Tuning a nanobody against an archaeal arsenate reductase

A threonine on a helix of the archaeal arsenate reductase ArsC sat in the middle of this site, with charged side chains around it and a loop just beyond. The binder was a nanobody, numbered here sequentially along its chain. All structures and binding effects below were predicted, and none was measured.

The target sequence: MKLYHNPRCSKSRQTLDLVNNESPEIVLYLKNPLSKQQIKDLITRLKDPISELIRWGDKEAPNKPEHIDSGVIIDILVENPKLMQRPILDNGKVAIICRPPEKSLDLF

The starting nanobody: QVQLVESGGALVQPGGSLRLSCAASGFTISSYVLRWYRQAPGKEREWVAGMLGSEDYASYEDSVKGRFTISRDDARNTVYLQMNSLKPEDTAVYYCNVFNEGEYWGQGTQVTVSS

Co-folded model of the target and the binder:
Amino acid sequence: MKLYHNPRCSKSRQTLDLVNNESPEIVLYLKNPLSKQQIKDLITRLKDPISELIRWGDKEAPNKPEHIDSGVIIDILVENPKLMQRPILDNGKVAIICRPPEKSLDLF
Amino acid sequence: QVQLVESGGALVQPGGSLRLSCAASGFTISSYVLRWYRQAPGKEREWVAGMLGSEDYASYEDSVKGRFTISRDDARNTVYLQMNSLKPEDTAVYYCNVFNEGEYWGQGTQVTVSS
């Protein structure tokens, strides 16, 4: 089980508190950015709409296209890992964006 | 408009093979996340395999790695699951899923692995 985590994000910290008893692998994706293959793998298990993987409200985000496919998501995240939505909990079968943090409990 | 129709489910002996098909209509699969799920009796529906429609990338749940292969035929707008070395624990209803902003499900096809 992996938690994609940003310690500066309150929802990411709250999610860590909720799932800590499961001893998830903490992935600090800003320090160690995901490879293209890791992003592809994450998308194959994502339960949330794939467009939600991007923080479109961030000042560095591009304009949201009308049509979004996995290629668009991959290109954005390879170029700028800061734009990845967090936290994300991935148990190897299902990946979910834990916003609100309580969604993390759906994986137990 | 949007429709997914699975076929190819059957009764097979352990060690046998099956190929499942999922024919899509009303949209083009190449831009979607393509998935297979299964639901065994008394269990929750579980992810089995996924493929990025625009990429040559597939991933698999650990118990099926090396035995199952997800693929697609863009000309026929169809997703496949090749299942080899079948085991009794592979017995389930198999569902095609197509995902992006929303998701679409097929009706399911029954696979039974029994002697």
């Amino acid at each position: 089980m992996k938690l994609y985590h940003n310690p500066r994000c309150s929802k990411s910290r709250q999610t860590l508190d909720l799932v800590n008893n499961e001893s998830p692998e903490i992935v600090l994706y800003l320090k160690n950015p995901l490879s293209k293959q890791q992003i592809k793998d994450l998308i194959t298990r994502l339960k949330d709409p794939i467009s939600e993987l991007i923080r479109w409200g961030d000042k560095e985000a591009p304009n949201k296209p009308e049509h979004i496919d996995s290629g668009v998501i991959i290109d954005i995240l390879v170029e700028n890992p800061k734009l990845m939505q967090r936290p994300i909990l991935d148990n190897g079968k299902v990946a979910i964006i834990c916003r609100p943090p309580e969604k993390s409990l759906d994986l137990f | 408009q949007v429709q997914l129709v699975e076929s190819g489910g059957a009764l097979v002996q352990p060690g046998g093979s099956l190929r499942l098909s999922c024919a899509a209509s009303g949209f083009t699969i190449s831009s979607y996340v393509l998935r297979w799920y299964r639901q065994a009796p008394g269990k929750e529906r579980e992810w089995v395999a996924g493929m990025l429609g625009s990429e040559d990338y597939a991933s698999y749940e650990d118990s099926v790695k090396g035995r199952f292969t997800i693929s697609r035929d863009d000309a026929r707008n169809t997703v496949y699951l090749q299942m080899n070395s079948l085991k009794p624990e592979d017995t389930a209803v198999y569902y095609c899923n197509v995902f992006n902003e929303g998701e679409y499900w097929g009706q399911g096809t029954q696979v039974t692995v029994s002697s």

That threonine, the target's Thr44, met the nanobody's Arg35, Leu52, Tyr57 and Ser59. CDR2 covered the helix, CDR3 lay along the target's loop from Lys47 to Ile50, and the framework reached its Lys93. Each trial made swaps in the incumbent, the best nanobody so far, and was compared with it.

The first trial put tyrosine in place of Phe99 and methionine in place of Glu101, and the variant was predicted to bind far less strongly. In CDR3, Phe99 had rested on the target's loop and Glu101 had hydrogen-bonded to its Ser51. Methionine could not replace that bond, but with no reliable pose, neither swap could be singled out.

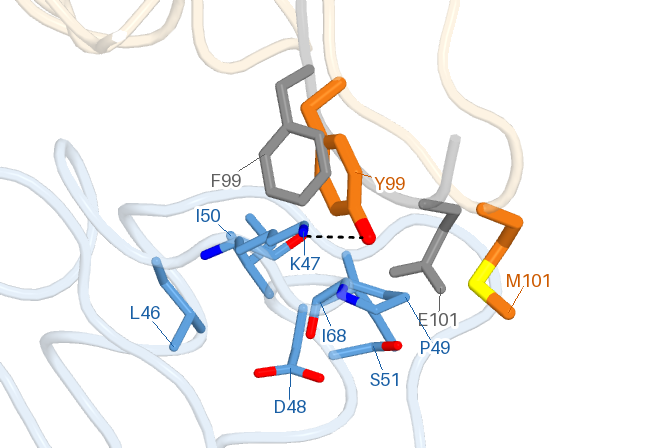
Tyrosine for Phe99 and methionine for Glu101 by the target's Lys47 to Ser51, with old side chains gray, new ones orange and target residues blue. Dashes in these pictures mark polar contacts in a single prediction; the text follows the consensus of the predictions, so the two can differ.

With tryptophan in place of Arg35 and glutamate in place of Asn100, the nanobody performed far worse in the prediction. Arg35, in CDR1, had hydrogen-bonded to the target backbone at Ile43, Thr44 and Leu46, and Asn100 to the backbone at Ile50 and Ile68. No trustworthy complex emerged, perhaps because neither replacement suited backbone carbonyls as well.

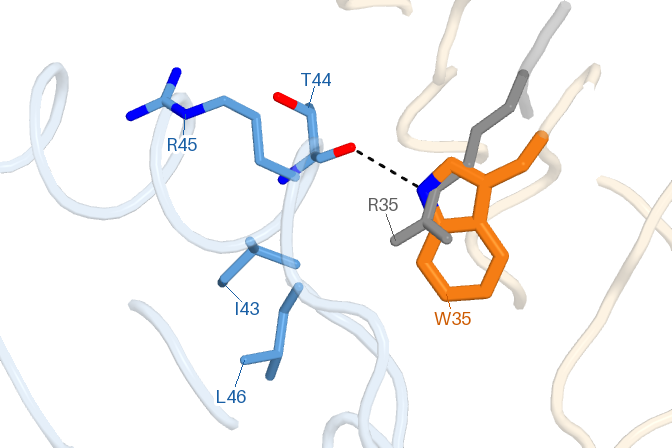
Tryptophan for Arg35, with the target's Ile43 to Leu46.

Isoleucine in place of Leu52, with arginine in place of Ser59, was computed to be very unfavorable. Leu52 had nestled against the target's Lys40, Ile43, Thr44 and Ser70, while Ser59 hydrogen-bonded to Thr44. Altered branching or added bulk may have crowded the helix, though the pose was too uncertain to tell.

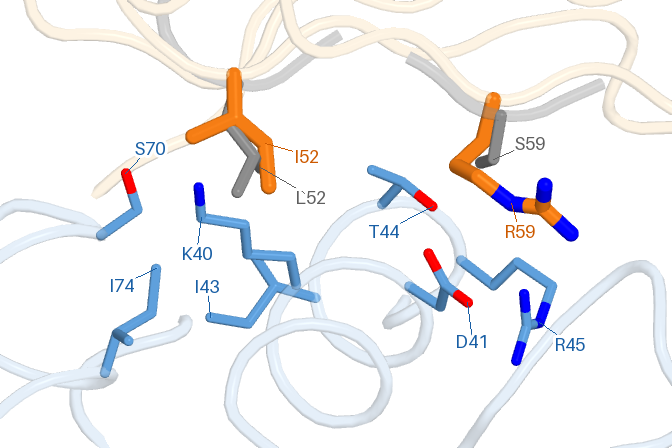
Isoleucine for Leu52 and arginine for Ser59, with the target's Lys40, Ile43, Thr44 and Ser70.

When leucine replaced Ser54 and isoleucine replaced Glu101, predicted binding fell sharply. The old side chains had hydrogen-bonded to the target's Ser70 and Ser51 respectively, which hydrocarbon side chains cannot do. The variant found no convincing placement.

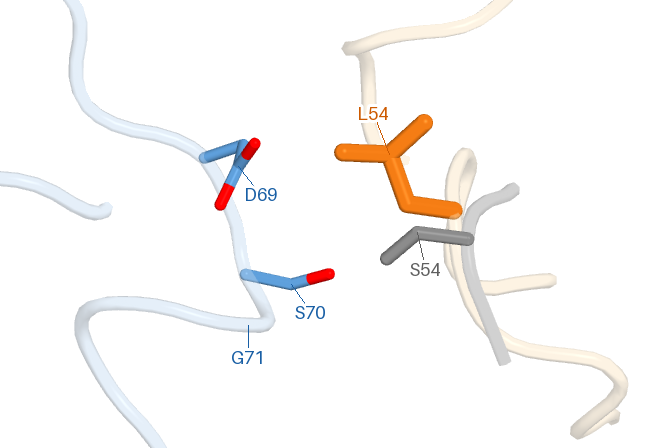
Leucine for Ser54, with the target's Asp69, Ser70 and Gly71.

With glutamine in place of Gly50 and isoleucine in place of Glu55, binding was likely to be much poorer. Gly50 had just grazed the target's Thr44, and Glu55 had lain against its Lys40 and Ile74, forming a salt bridge with the lysine. Crowding or the lost charge could explain why the model settled on no clear pose.

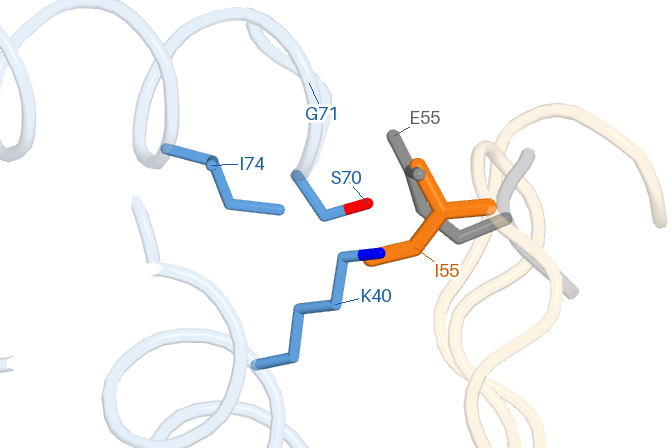
Isoleucine for Glu55, laid onto the earlier design's pose, with the target's Lys40 and Ile74.

Arginine in place of Phe99, with methionine in place of Asn100, came out strongly negative for computed binding. This brought a positive charge toward the target's Lys47 and removed the amide that had reached its Ile68 backbone. Either might have unsettled CDR3, and no dependable structure was obtained.

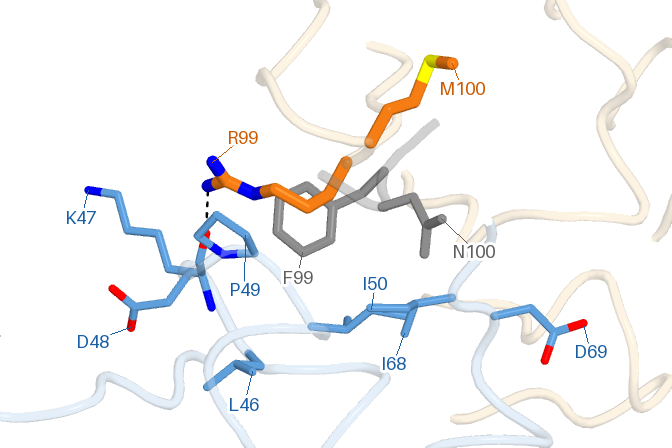
Arginine for Phe99 and methionine for Asn100, with the target's Leu46 to Ile50, Ile68 and Asp69.

The variant with asparagine in place of Ser54 was predicted to bind about as strongly as the incumbent. The amide kept the hydrogen bond to the target's Ser70 and added one to Asp69. Such exposed bonds compete with water, which may be why the addition did not earn it the incumbent's place.

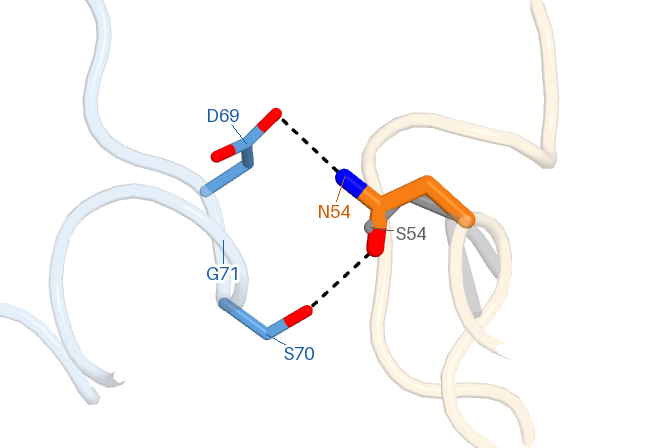
Asparagine for Ser54, with the target's Asp69 and Ser70.

With aspartate in place of Ser31 and tryptophan in place of Phe99, the nanobody performed worse in the model. Ser31, in CDR1, had only brushed the target's His67 and Asp69, whereas aspartate leaned on His67. Tryptophan gained a hydrogen bond to the target's Asp48 backbone but gave up the phenylalanine's contact with Ile50.

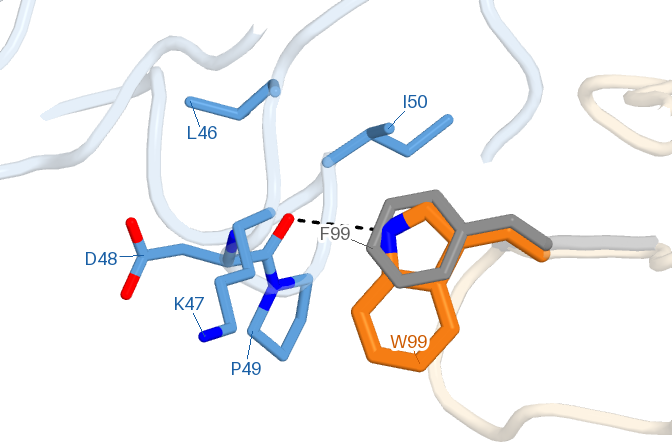
Tryptophan for Phe99, with the target's Leu46 to Ile50.

Valine in place of Ser31, again with tryptophan in place of Phe99, was computed to be unfavorable. Valine scarcely met the target's Asp69, and tryptophan once more missed Ile50. A similar loss with such different residues at position 31 suggested that the bulky indole was responsible, although it was never tested alone.

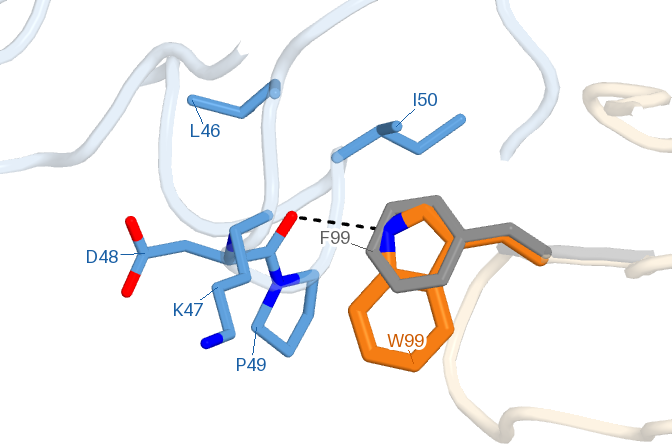
Tryptophan for Phe99 in this variant, with the target's Leu46 to Ile50.

When tryptophan replaced Tyr57, predicted binding stayed roughly flat. The new CDR2 ring still covered the target's Gln37, Lys40 and Asp41 and still hydrogen-bonded to Asp41, though it left Thr44. This face of the helix apparently accepted a larger aromatic without rewarding it.

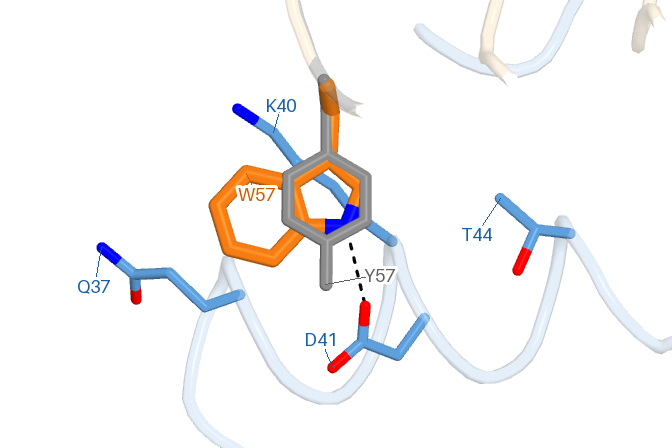
Tryptophan for Tyr57, with the target's Gln37, Lys40, Asp41 and Thr44.

With aspartate in place of Ser31 and asparagine in place of Ser54, binding was likely to be better, and the pair became the incumbent. The contacts did not explain this: Asn54 merely kept the bond to the target's Ser70, and Asp31 sat near the like charge of its Asp69. Since asparagine alone had been neutral, the gain seemed to need Asp31, by itself or in combination.

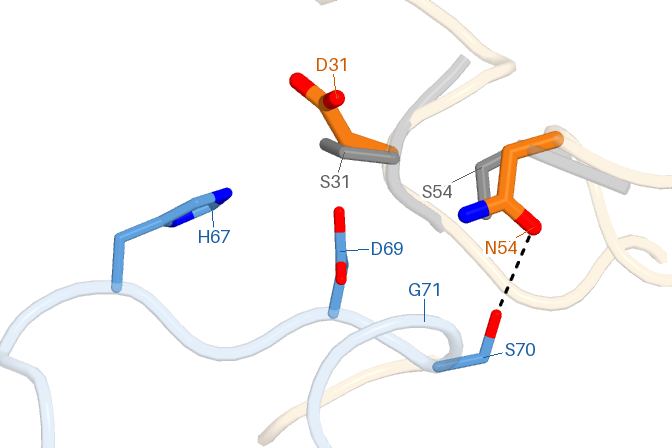
Asparagine for Ser54 and aspartate for Ser31, with the target's His67, Asp69 and Ser70.

Histidine in place of Val33, with aspartate in place of Phe99, was heavily negative for computed binding. Val33, in CDR1, had lightly touched the target's Ile43, Thr44 and Ile50, leaving perhaps little room for a ring. Aspartate traded a hydrophobic contact for a negative charge near the target's Asp48. No credible pose remained to separate these possibilities.

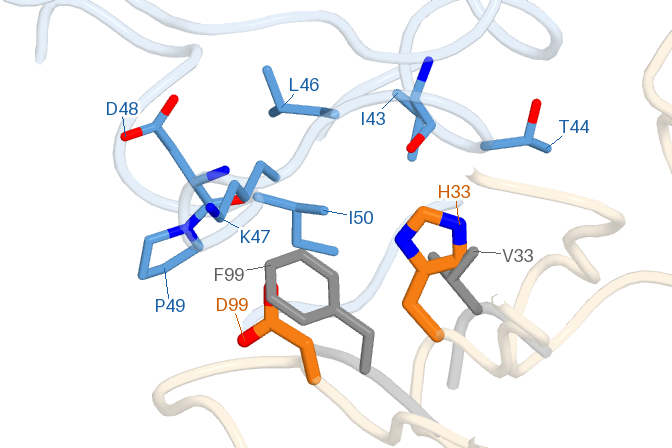
Aspartate for Phe99 and histidine for Val33, with the target's Ile43, Thr44, Asp48 and Ile50.

The variant with valine in place of Gly50 and leucine in place of Phe99 was predicted to bind far less strongly. Valine added bulk where glycine had skimmed the target's Thr44, and leucine offered the target's loop a smaller hydrophobic surface. The complex could not be modelled with confidence, leaving the cause open.

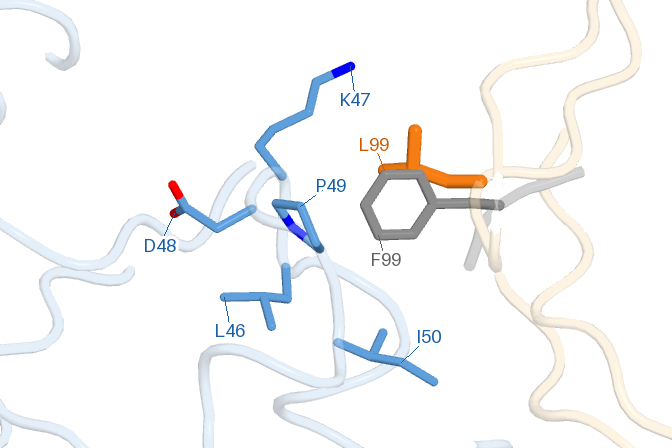
Leucine for Phe99, laid onto the earlier design's pose, with the target's Leu46 to Ile50.

With valine in place of Leu52 and tryptophan in place of Glu103, computed performance was far worse, and the pose was unreliable. Glu103, in CDR3, had held no lasting contact, so suspicion fell on Leu52's lost fit between the target's helix and Ser70. Both of its replacements branched close to the backbone, but neither was tried alone.

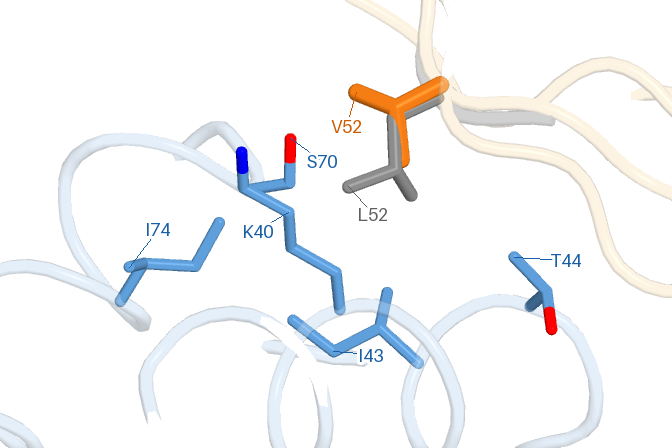
Valine for Leu52, laid onto the earlier design's pose, with the target's Lys40, Ile43, Thr44 and Ser70.

Tyrosine in place of Arg35 was predicted to be very unfavorable. It touched the target's Thr44 and bonded to the Leu46 backbone, but lost arginine's bonds to Ile43 and Thr44. Although the nanobody's Trp47 picked up the Thr44 backbone, Leu52 left the target's Ser70, Phe99 left its Ile50, and Asn100 lost its backbone pairing there. Arginine's fan of hydrogen-bond donors seemed to hold the wider interface in register.

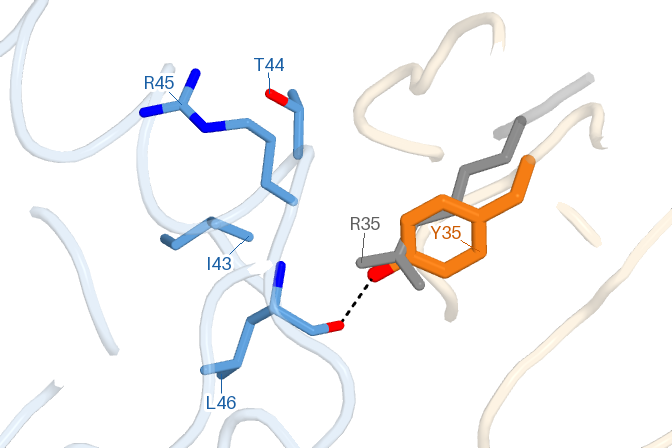
Tyrosine for Arg35, with the target's Ile43 to Leu46.

When aspartate replaced Glu55, predicted binding went up, and the swap was carried forward. Both acids lay against the target's Lys40 and formed a salt bridge with it, while the nanobody's Leu52 now lost touch with Thr44. The contacts showed no obvious gain, though a shorter side chain may pay less for being held still.

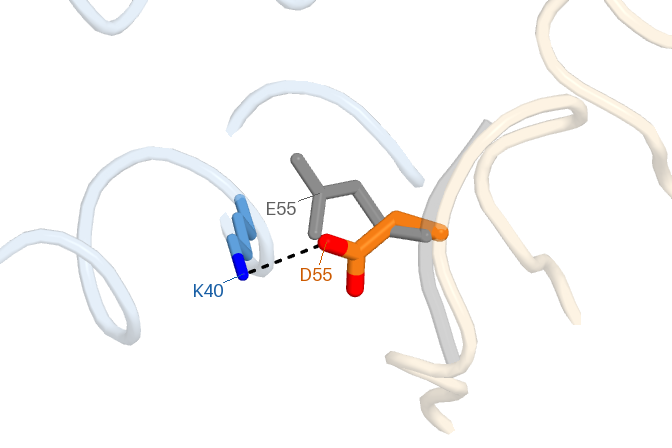
Aspartate for Glu55, with the target's Lys40.

With phenylalanine in place of Tyr57 and leucine in place of Phe99, binding was likely to be better, and both swaps were kept. Phe57 preserved the ring's packing on the target's helix without the hydrogen bond to Asp41. Leu99 traded the target's Lys47 and Pro49 for Leu46, retaining Asp48 and Ile50. The nanobody's Val33 settled onto the target's Ile43 and Thr44, while Arg35 lost its Ile43 bond and neared the like charge of Lys47. Closer hydrophobic packing may have helped, but neither swap could take sole credit. Leucine's success here pointed to valine at position 50 as the likelier cause of the earlier collapse.

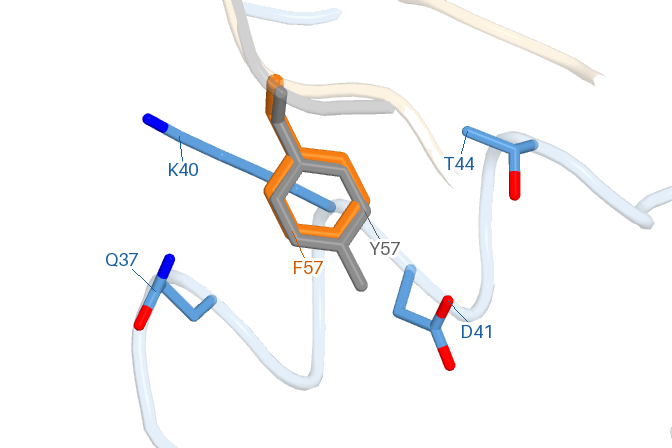
Phenylalanine for Tyr57, with the target's Gln37, Lys40, Asp41 and Thr44.

That design was the best overall, carrying Asp31, Asn54, Asp55, Phe57 and Leu99. It had a confident modelled interface and was predicted to bind far better than the start.

The final nanobody: QVQLVESGGALVQPGGSLRLSCAASGFTISDYVLRWYRQAPGKEREWVAGMLGNDDFASYEDSVKGRFTISRDDARNTVYLQMNSLKPEDTAVYYCNVLNEGEYWGQGTQVTVSS

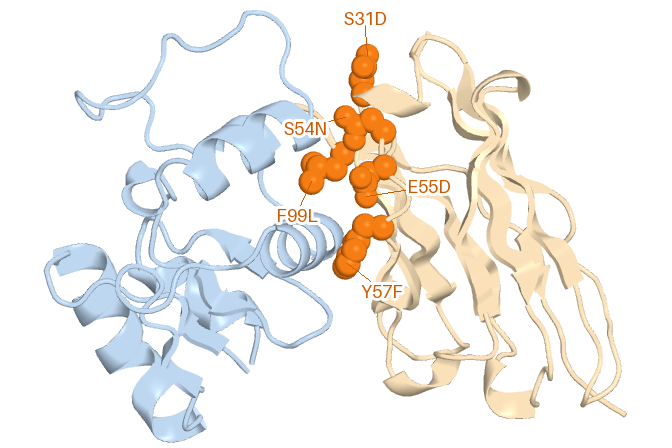
The whole final complex, with the target pale blue, the binder pale orange and side chains changed from the start as orange spheres.

The predictions favored a binder that offered the target's Thr44 and Leu46 backbone an arginine at position 35. Around the helix, they favored leucine at 52, an aromatic ring at 57 and a short acid at 55 facing the target's Lys40. Position 99 suited a moderate hydrophobe that reached the target's Ile50. The best design also kept polar side chains at 54, 59, 100 and 101, acids at 46 and 103 pairing with the target's Lys93 and Lys47, and the unexplained aspartate at 31. The clearest thing to avoid was an aromatic at 35. On weaker evidence from paired swaps, the predictions also disfavored enlarging Gly50, replacing Leu52, putting a charge or tryptophan at 99, and exchanging hydrogen-bonding side chains for greasy ones.